The target is the archaeal DNA/RNA-binding protein Alba.

Target sequence: MAEESQVMIGKKPVMNYVVACLTAFNSGAKRVVVKARGRSISRAVDVVELLRRAFLKDLNIEKIEIGTQEMSSPDRPKTNVSTIEISLTKKE

Starting nanobody, numbered sequentially along the chain: EVKLVESGGGLVQPGGSLRLSCAASGSISSIVEIGWYRQTPGKQRDLVADITFLGIIHYGDSVKGRFTISRDNTKNTVYLQMNSLKPEDTAVYYCYGFSKYLRDYWGQGTQVTVSS

The two are predicted to dock like this:
Amino acid sequence: MAEESQVMIGKKPVMNYVVACLTAFNSGAKRVVVKARGRSISRAVDVVELLRRAFLKDLNIEKIEIGTQEMSSPDRPKTNVSTIEISLTKKE
Amino acid sequence: EVKLVESGGGLVQPGGSLRLSCAASGSISSIVEIGWYRQTPGKQRDLVADITFLGIIHYGDSVKGRFTISRDNTKNTVYLQMNSLKPEDTAVYYCYGFSKYLRDYWGQGTQVTVSS
């Protein structure tokens, strides 16, 4: 049984990610890590705030980590993208 | 914009019942949670009950077992059935809505008074 589950925030509706986090906790995850890059960072915060305020009122924000990721592709120059990782647990 | 209008408050004897209604209008498809808070003079608003669009319900500890929240999606209305009322339940009851855009909406409140 996984102690930690990860949810990568992309372009889908914010509520899809809220449900993904709920499903992970309901399946037994002890920690859910919400991850996002660049423009998805604000959406990650939205997901966590919706979870905390409406769906899981006993949610604990254990840790917030920010960083930079270097990205490159064959057709584009190297770029740096901001990152966030928000670690979530339930209060006991 | 979302507009919340409460009704059903009033004076009731201890042990009695009341049913509060909250009619929601406007851009209500954005609402992910709707429910009830109450406030007595000099105190902060306390959660009474709420229901999410996923059907998850939360009750305040002091009302659990006595109050029931329900929703009629055909009327965009949320109800609070209050049974076994006590003088301690006397308060202004506010309808509360919370949107997927992280916005709070409050009604104007309705007075509930429980006294003999």
């Amino acid at each position: 049984m996984a102690e930690e589950s990860q949810v990568m925030i992309g372009k889908k509706p914010v509520m899809n990610y809220v449900v993904a986090c709920l499903t992970a906790f309901n399946s037994g995850a002890k920690r859910v890590v919400v991850k996002a890059r660049g423009r998805s960072i604000s959406r990650a915060v939205d997901v966590v705030e919706l979870l905390r305020r409406a769906f899981l009122k006993d949610l604990n924000i254990e840790k917030i980590e920010i960083g930079t990721q270097e990205m490159s592709s064959p057709d584009r120059p190297k770029t740096n993208v901001s990152t966030i990782e928000i670690s979530l647990t339930k209060k006991e | 914009e979302v507009k919340l209008v409460e009704s059903g408050g009033g004076l009731v004897q201890p042990g009695g019942s009341l049913r509060l209604s909250c009619a929601a209008s406007g851009s209500i498809s954005s609402i992910v949670e709707i429910g009830w808070y109450r406030q007595t003079p000099g105190k902060q608003r306390d959660l009474v009950a709420d229901i999410t669009f996923l059907g998850i319900i939360h009750y305040g500890d002091s009302v659990k077992g006595r109050f029931t929240i329900s929703r009629d999606n055909t009327k965009n209305t949320v109800y609070l059935q209050m049974n076994s009322l006590k003088p301690e339940d006397t308060a202004v009851y506010y309808c509360y809505g919370f949107s997927k855009y992280l916005r709070d909406y409050w009604g104007q409140g309705t007075q509930v008074t429980v006294s003999s």

All structures and binding effects described here are computed predictions, not measurements.

## Trial 1

Does the F98→T variant hold on to Alba more tightly? Seemingly not; its predicted grip loosens greatly.

In the starting design, our first template, F98 in CDR3 lies against Alba's L50, R53 and A54. Threonine is probably too small and polar to cover this helical patch, and the variant has no reliable placement on the target. The template keeps F98.

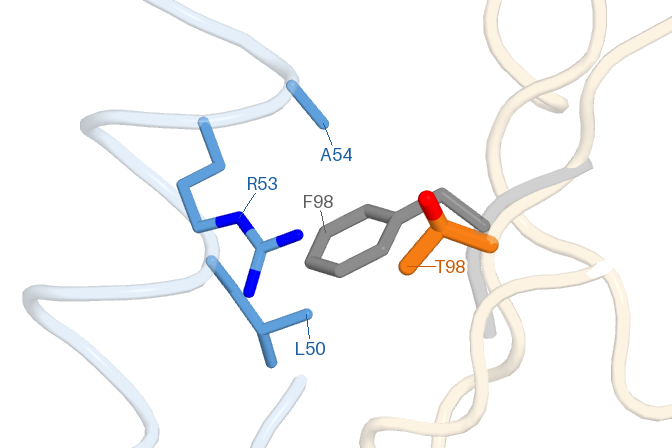
F98→T laid onto the template's pose, with the old side chain in gray, the new one in orange, and Alba's L50, R53 and A54 in blue. Each close-up shows one of several predicted models, with close polar atoms joined by dashes; the text counts only contacts that most of the models share.

## Trial 2

Consider T52→S + D104→R. Does it raise, lower or preserve binding? It sharply lowers predicted binding.

The binder's T52, in CDR2, touches Alba's F55, while D104 in CDR3 forms a salt bridge with Alba's R53. Serine removes a methyl group, and arginine would set one positive charge against another. Either could explain why no clear pose emerges, and neither change is kept.

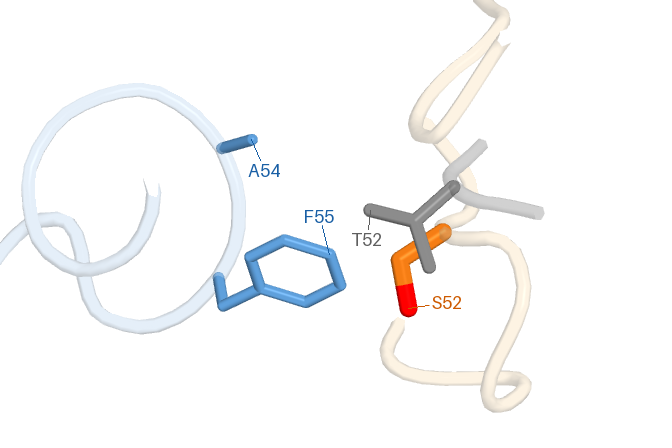
T52→S beside Alba's A54 and F55.

## Trial 3

What is the predicted binding consequence of K100→R? None.

Lysine at this CDR3 position only grazes Alba's L50, and arginine does the same. Exchanging one long, positive side chain for another appears to make little difference, so the template stays as it is.

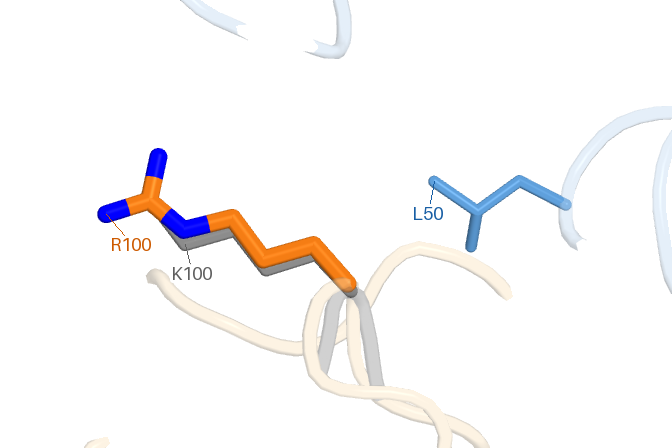
K100→R near Alba's L50.

## Trial 4

Would you expect T52→D to help this binder engage Alba? No, it is predicted to hinder engagement severely.

The binder's T52 rests against the ring of Alba's F55. Aspartate would bring a charge to that nonpolar contact, where shedding its surrounding water is likely to be costly. The variant finds no convincing pose and is dropped.

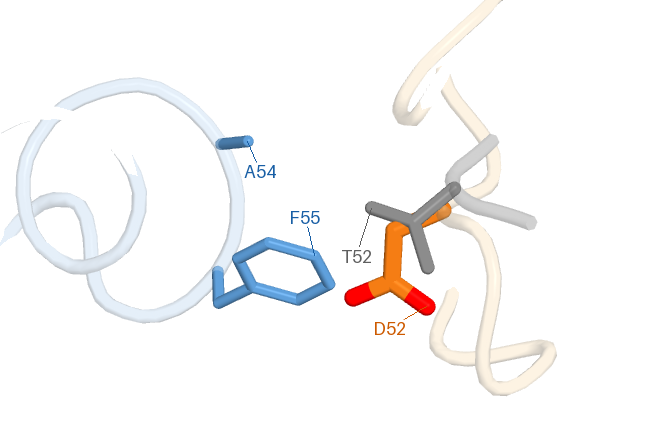
T52→D beside Alba's A54 and F55.

## Trial 5

Does D50→E + L54→M + F98→T make this a weaker binder? Yes, a far weaker one, by prediction.

In the template's CDR2, D50 forms a salt bridge with Alba's K57, and L54 meets Alba's F55. Both replacements preserve the general chemistry, but their contacts cannot be read from the variant's uncertain pose. F98→T was damaging alone and may be enough to explain the loss. All three are discarded.

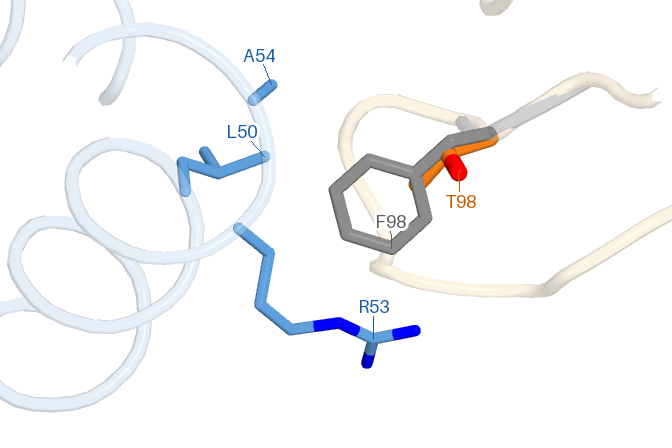
F98→T laid onto the template's pose, with Alba's L50, R53 and A54.

## Trial 6

How should T52→W be ranked against the template? Far below it in predicted binding.

Tryptophan might seem a natural partner for Alba's F55, yet the variant cannot be placed with confidence. The binder's compact threonine shares that ring with several neighbors, and there is probably no room for a bulky indole. T52 stays.

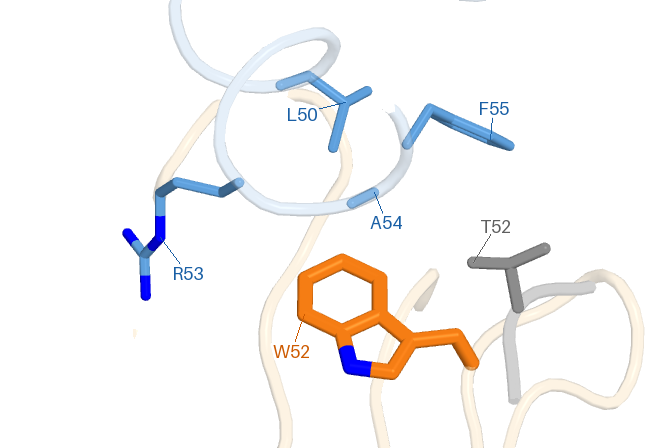
T52→W with Alba's L50, R53, A54 and F55.

## Trial 7

Does the D50→E + L54→P + F98→Y variant hold Alba more tightly? Seemingly not; its modelled grip is much looser.

No dependable pose remains. Glutamate lengthens the side chain that pairs with Alba's K57, proline could distort CDR2 beside Alba's F55, and tyrosine adds a hydroxyl to the ring covering Alba's L50, R53 and A54. The blame cannot be divided, and the template is unchanged.

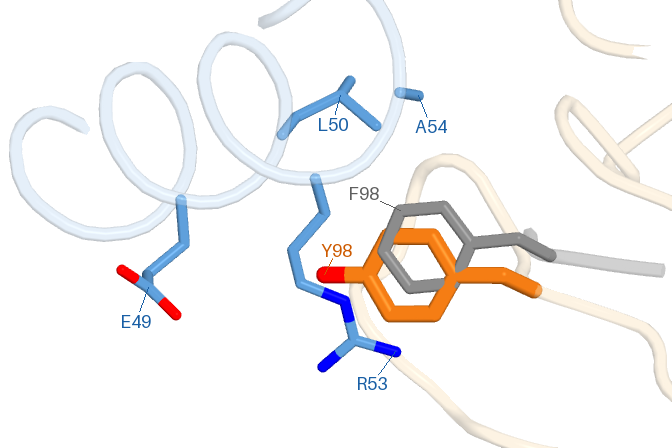
F98→Y with Alba's E49, L50, R53 and A54.

## Trial 8

Consider Y96→I + F98→L + D104→I. Is binding raised, lowered or preserved? It is predicted to be greatly lowered.

All three CDR3 positions face Alba's R53: Y96 brushes it, F98 presses against it and D104 pairs with its charge. Removing two rings and an acid plausibly strips that arginine of its partners, though the pose is too doubtful to confirm this. None of the changes is retained.

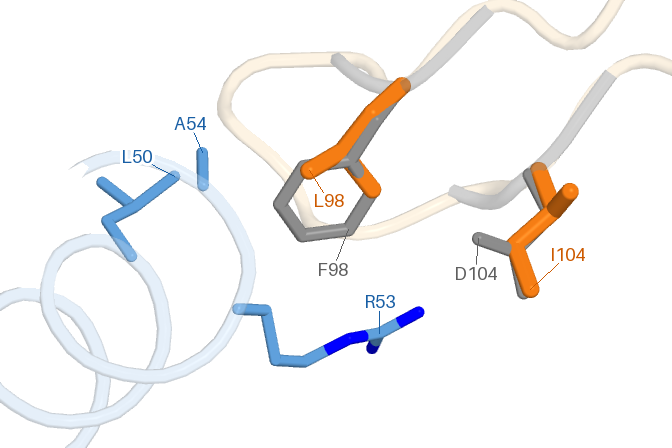
F98→L + D104→I laid onto the template's pose, with Alba's L50, R53 and A54.

## Trial 9

Which word describes the predicted effect of L102→F on binding? Decline, and a steep one.

L102 in CDR3 nestles against Alba's D46, E49 and L50. Phenylalanine is also hydrophobic, but it leaves the binder without a well-defined pose. Shape may be the problem, since a broad, rigid ring need not fit where a branched leucine does. The template keeps L102.

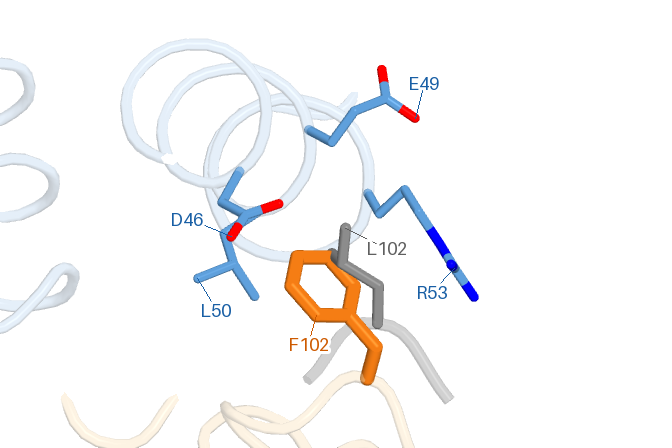
L102→F with Alba's D46, E49, L50 and R53.

## Trial 10

Would you expect F53→L + F98→D to help the binder engage? No, computed engagement is far poorer.

The binder's F53, in CDR2, contacts Alba's M15 and F55, and leucine would offer them less surface. Aspartate at binder position 98 would put a short, charged group by Alba's nonpolar L50 and A54. That is the likelier culprit given trial 1, but it is not isolated here, and no trustworthy pose results. Both changes are dropped.

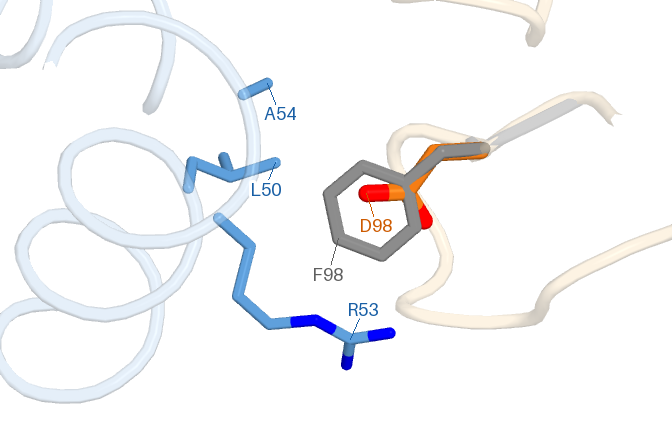
F98→D laid onto the template's pose, with Alba's L50, R53 and A54.

## Trial 11

Does E33→R + F53→I make this a weaker binder? Not weaker; it is predicted to be stronger, in fact.

E33 in CDR1 touches Alba's A54 and forms a salt bridge with its K57. Arginine gives up that bridge and brings like charges close, but it lies against both residues and donates a hydrogen bond to the backbone of Alba's R53. Meanwhile, the binder's I53 keeps contact with Alba's F55 and loses M15.

The new hydrogen bond may help, but these mixed contacts do not clearly explain the gain. The pair is carried forward in the new template.

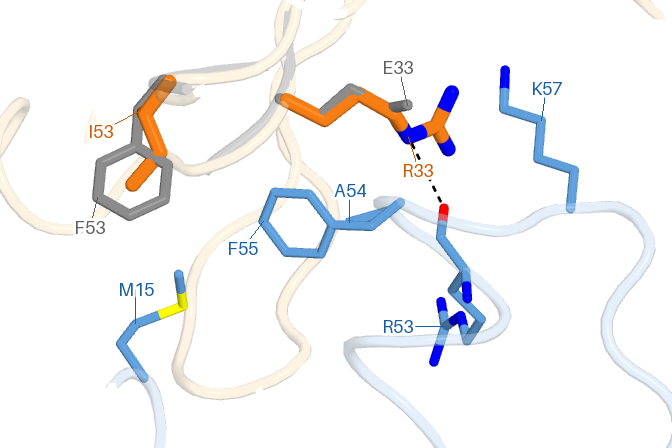
E33→R + F53→I with Alba's M15, R53, A54, F55 and K57.

## Trial 12

Where should K100→I rank against the template? Above it in predicted binding.

Whereas the binder's lysine only skims Alba's L50, isoleucine settles against V14, M15 and L50. These target residues form a hydrophobic patch, which probably explains why a nonpolar side chain achieves what arginine did not. Elsewhere, the binder's L54 gains contact with Alba's M15, and its R33 stops resting against Alba's K57. I100 joins the template.

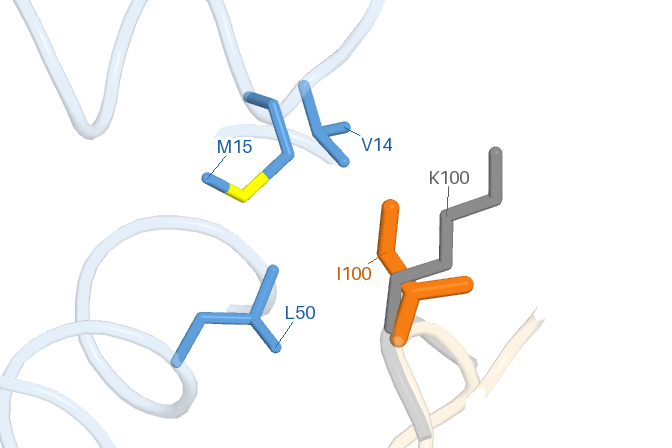
K100→I with Alba's V14, M15 and L50.

## Trial 13

Does the R33→L + I34→T + H58→N variant hold on more tightly? Seemingly yes, according to the prediction.

Leucine at binder position 33 loses the hydrogen bond to Alba's R53 backbone but keeps contact with A54, and it removes a positive charge near Alba's K57. Binder residue 34 makes no lasting target contact before or after. In CDR2, H58 leans on Alba's K57, whereas N58 only brushes A54 and K57.

The binder's V32 and I56 also recover contacts with Alba's F55 that they had at the start. Better nonpolar packing and less repulsion are plausible causes, though no single change can be credited. All three enter the template.

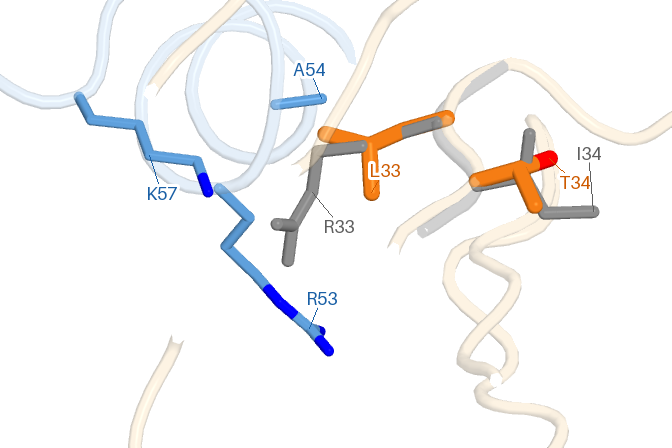
R33→L + I34→T with Alba's R53, A54 and K57.

## Trial 14

Consider L33→P + I100→V. Does it raise, lower or preserve binding? It lowers predicted binding drastically.

The binder's L33 meets Alba's A54, and its I100 now lies against Alba's V14 and M15. Proline could disturb the CDR1 backbone, while valine shortens the reach toward the hydrophobic patch. The two effects cannot be separated, and the variant has no settled pose. Neither change is kept.

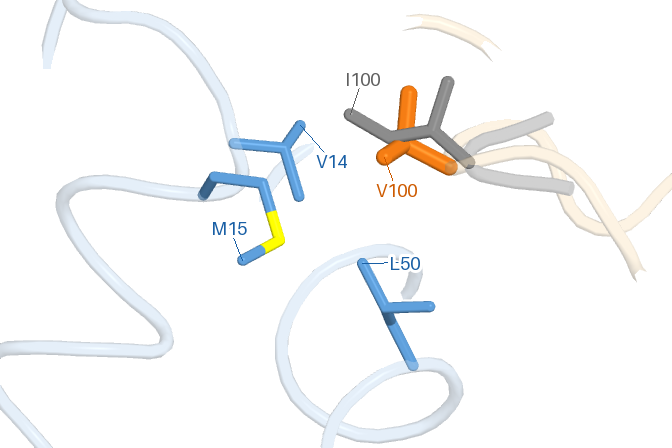
I100→V with Alba's V14, M15 and L50.

## Trial 15

What does L33→G bring in predicted binding? Decline, by a wide margin.

Leucine at this binder position touches Alba's A54, but glycine makes no consistent contact with the target. The position seems to need a side chain that reaches the helix, and glycine may also make CDR1 floppier. L33 stays.

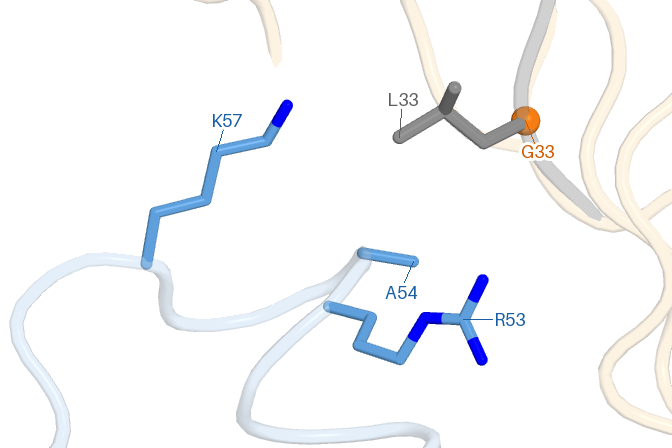
L33→G with Alba's R53, A54 and K57.

## Trial 16

Would you expect L54→Q to help the binder engage Alba? No, it is predicted to hinder engagement.

The binder's L54 spans Alba's M15 and F55. Glutamine still reaches F55 but loses M15, presumably because a polar amide is a poorer partner for methionine. The loss is clear without being drastic, and the template keeps leucine.

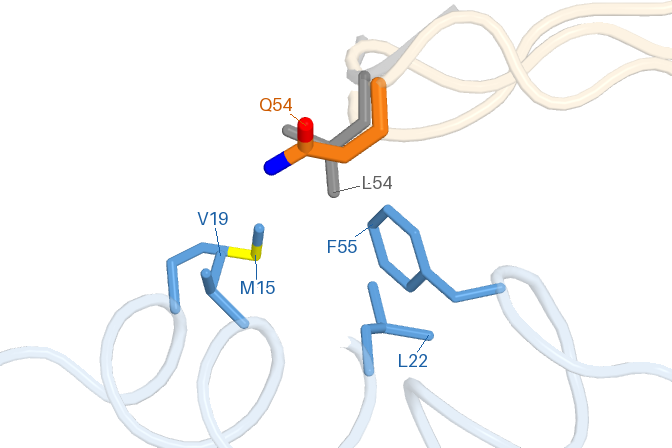
L54→Q with Alba's M15, V19, L22 and F55.

## Trial 17

Might F98→L + L102→Y make this a weaker binder? Yes, much weaker in the prediction.

The binder's L98 retains contact with Alba's R53 but loses L50 and A54. Its Y102 hydrogen-bonds to Alba's E49 and lies against E49 and R53, giving up leucine's contacts with D46 and L50. Alba's M15 also gains the binder's I53 as a partner while losing I100.

Both changed positions thus let go of Alba's L50, and one hydrogen bond apparently cannot make up for the lost packing. The template stands.

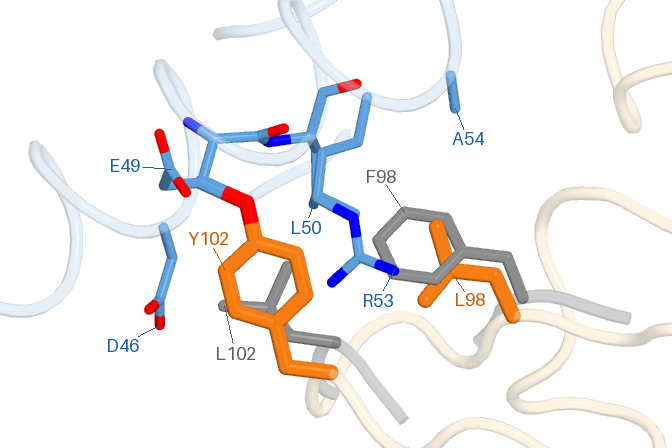
F98→L + L102→Y with Alba's D46, E49, L50, R53 and A54.

## Trial 18

How should V32→E be ranked against the template? Far below it in computed binding.

V32 in CDR1 belongs to the group of side chains surrounding Alba's F55. Glutamate would add both length and charge to this largely nonpolar cluster, which may be why no credible pose is found. V32 stays.

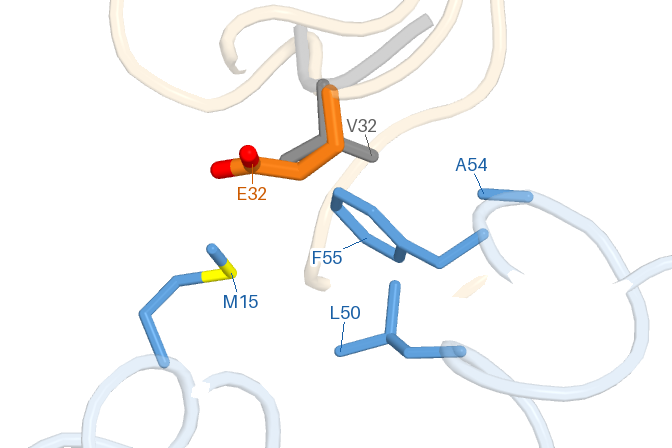
V32→E with Alba's M15, L50, A54 and F55.

## Trial 19

Does the F98→K + L102→Q variant grip Alba more tightly? Seemingly not; its predicted hold is far weaker.

The binder's F98 and L102 both cover Alba's L50. Their replacements are polar, and lysine would also bring a positive charge near Alba's R53. Either mismatch could account for the lack of a reliable pose, and both changes are discarded.

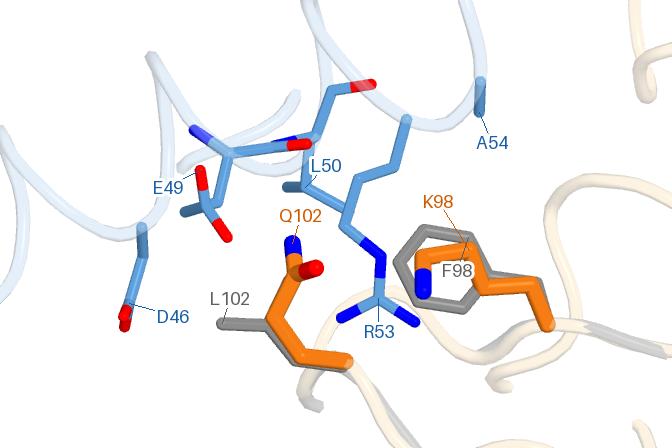
F98→K + L102→Q laid onto the template's pose, with Alba's D46, E49, L50, R53 and A54.

## What Alba wants from a binder

The best design is the template from trial 13, predicted to bind far better than the starting nanobody. Its net changes are E33→L + I34→T + F53→I + H58→N + K100→I, and its interface is modelled with confidence.

Final sequence: EVKLVESGGGLVQPGGSLRLSCAASGSISSIVLTGWYRQTPGKQRDLVADITILGIINYGDSVKGRFTISRDNTKNTVYLQMNSLKPEDTAVYYCYGFSIYLRDYWGQGTQVTVSS

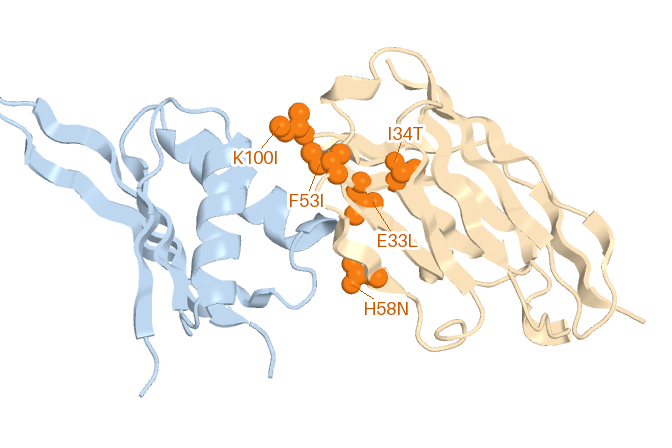
The final complex, with Alba in pale blue, the binder in pale orange and the side chains that differ from the start as orange spheres.

The predictions favor a closely fitted, mostly nonpolar surface against Alba's helices. The binder's V32, T52, I53, L54 and I56 surround Alba's F55 with small or medium uncharged side chains, and L54 also reaches Alba's M15. Binder position 33 does best with a side chain that reaches Alba's A54, as leucine does. In CDR3, the preferred residues are phenylalanine at 98 over Alba's L50, R53 and A54, isoleucine at 100 against its V14 and M15, and leucine at 102 beside its D46, E49 and L50.

Two salt bridges persist, from the binder's D50 to Alba's K57 and from its D104 to Alba's R53, although neither aspartate was changed alone.

On the binder, the predictions argue against acidic residues at 32 or 52, bulky rings at 52 or 102, glycine at 33, and polar replacements such as glutamine at 54 or threonine at 98. They favor extending hydrophobic contact where a side chain can reach an underused patch, while preserving the shapes that already fit.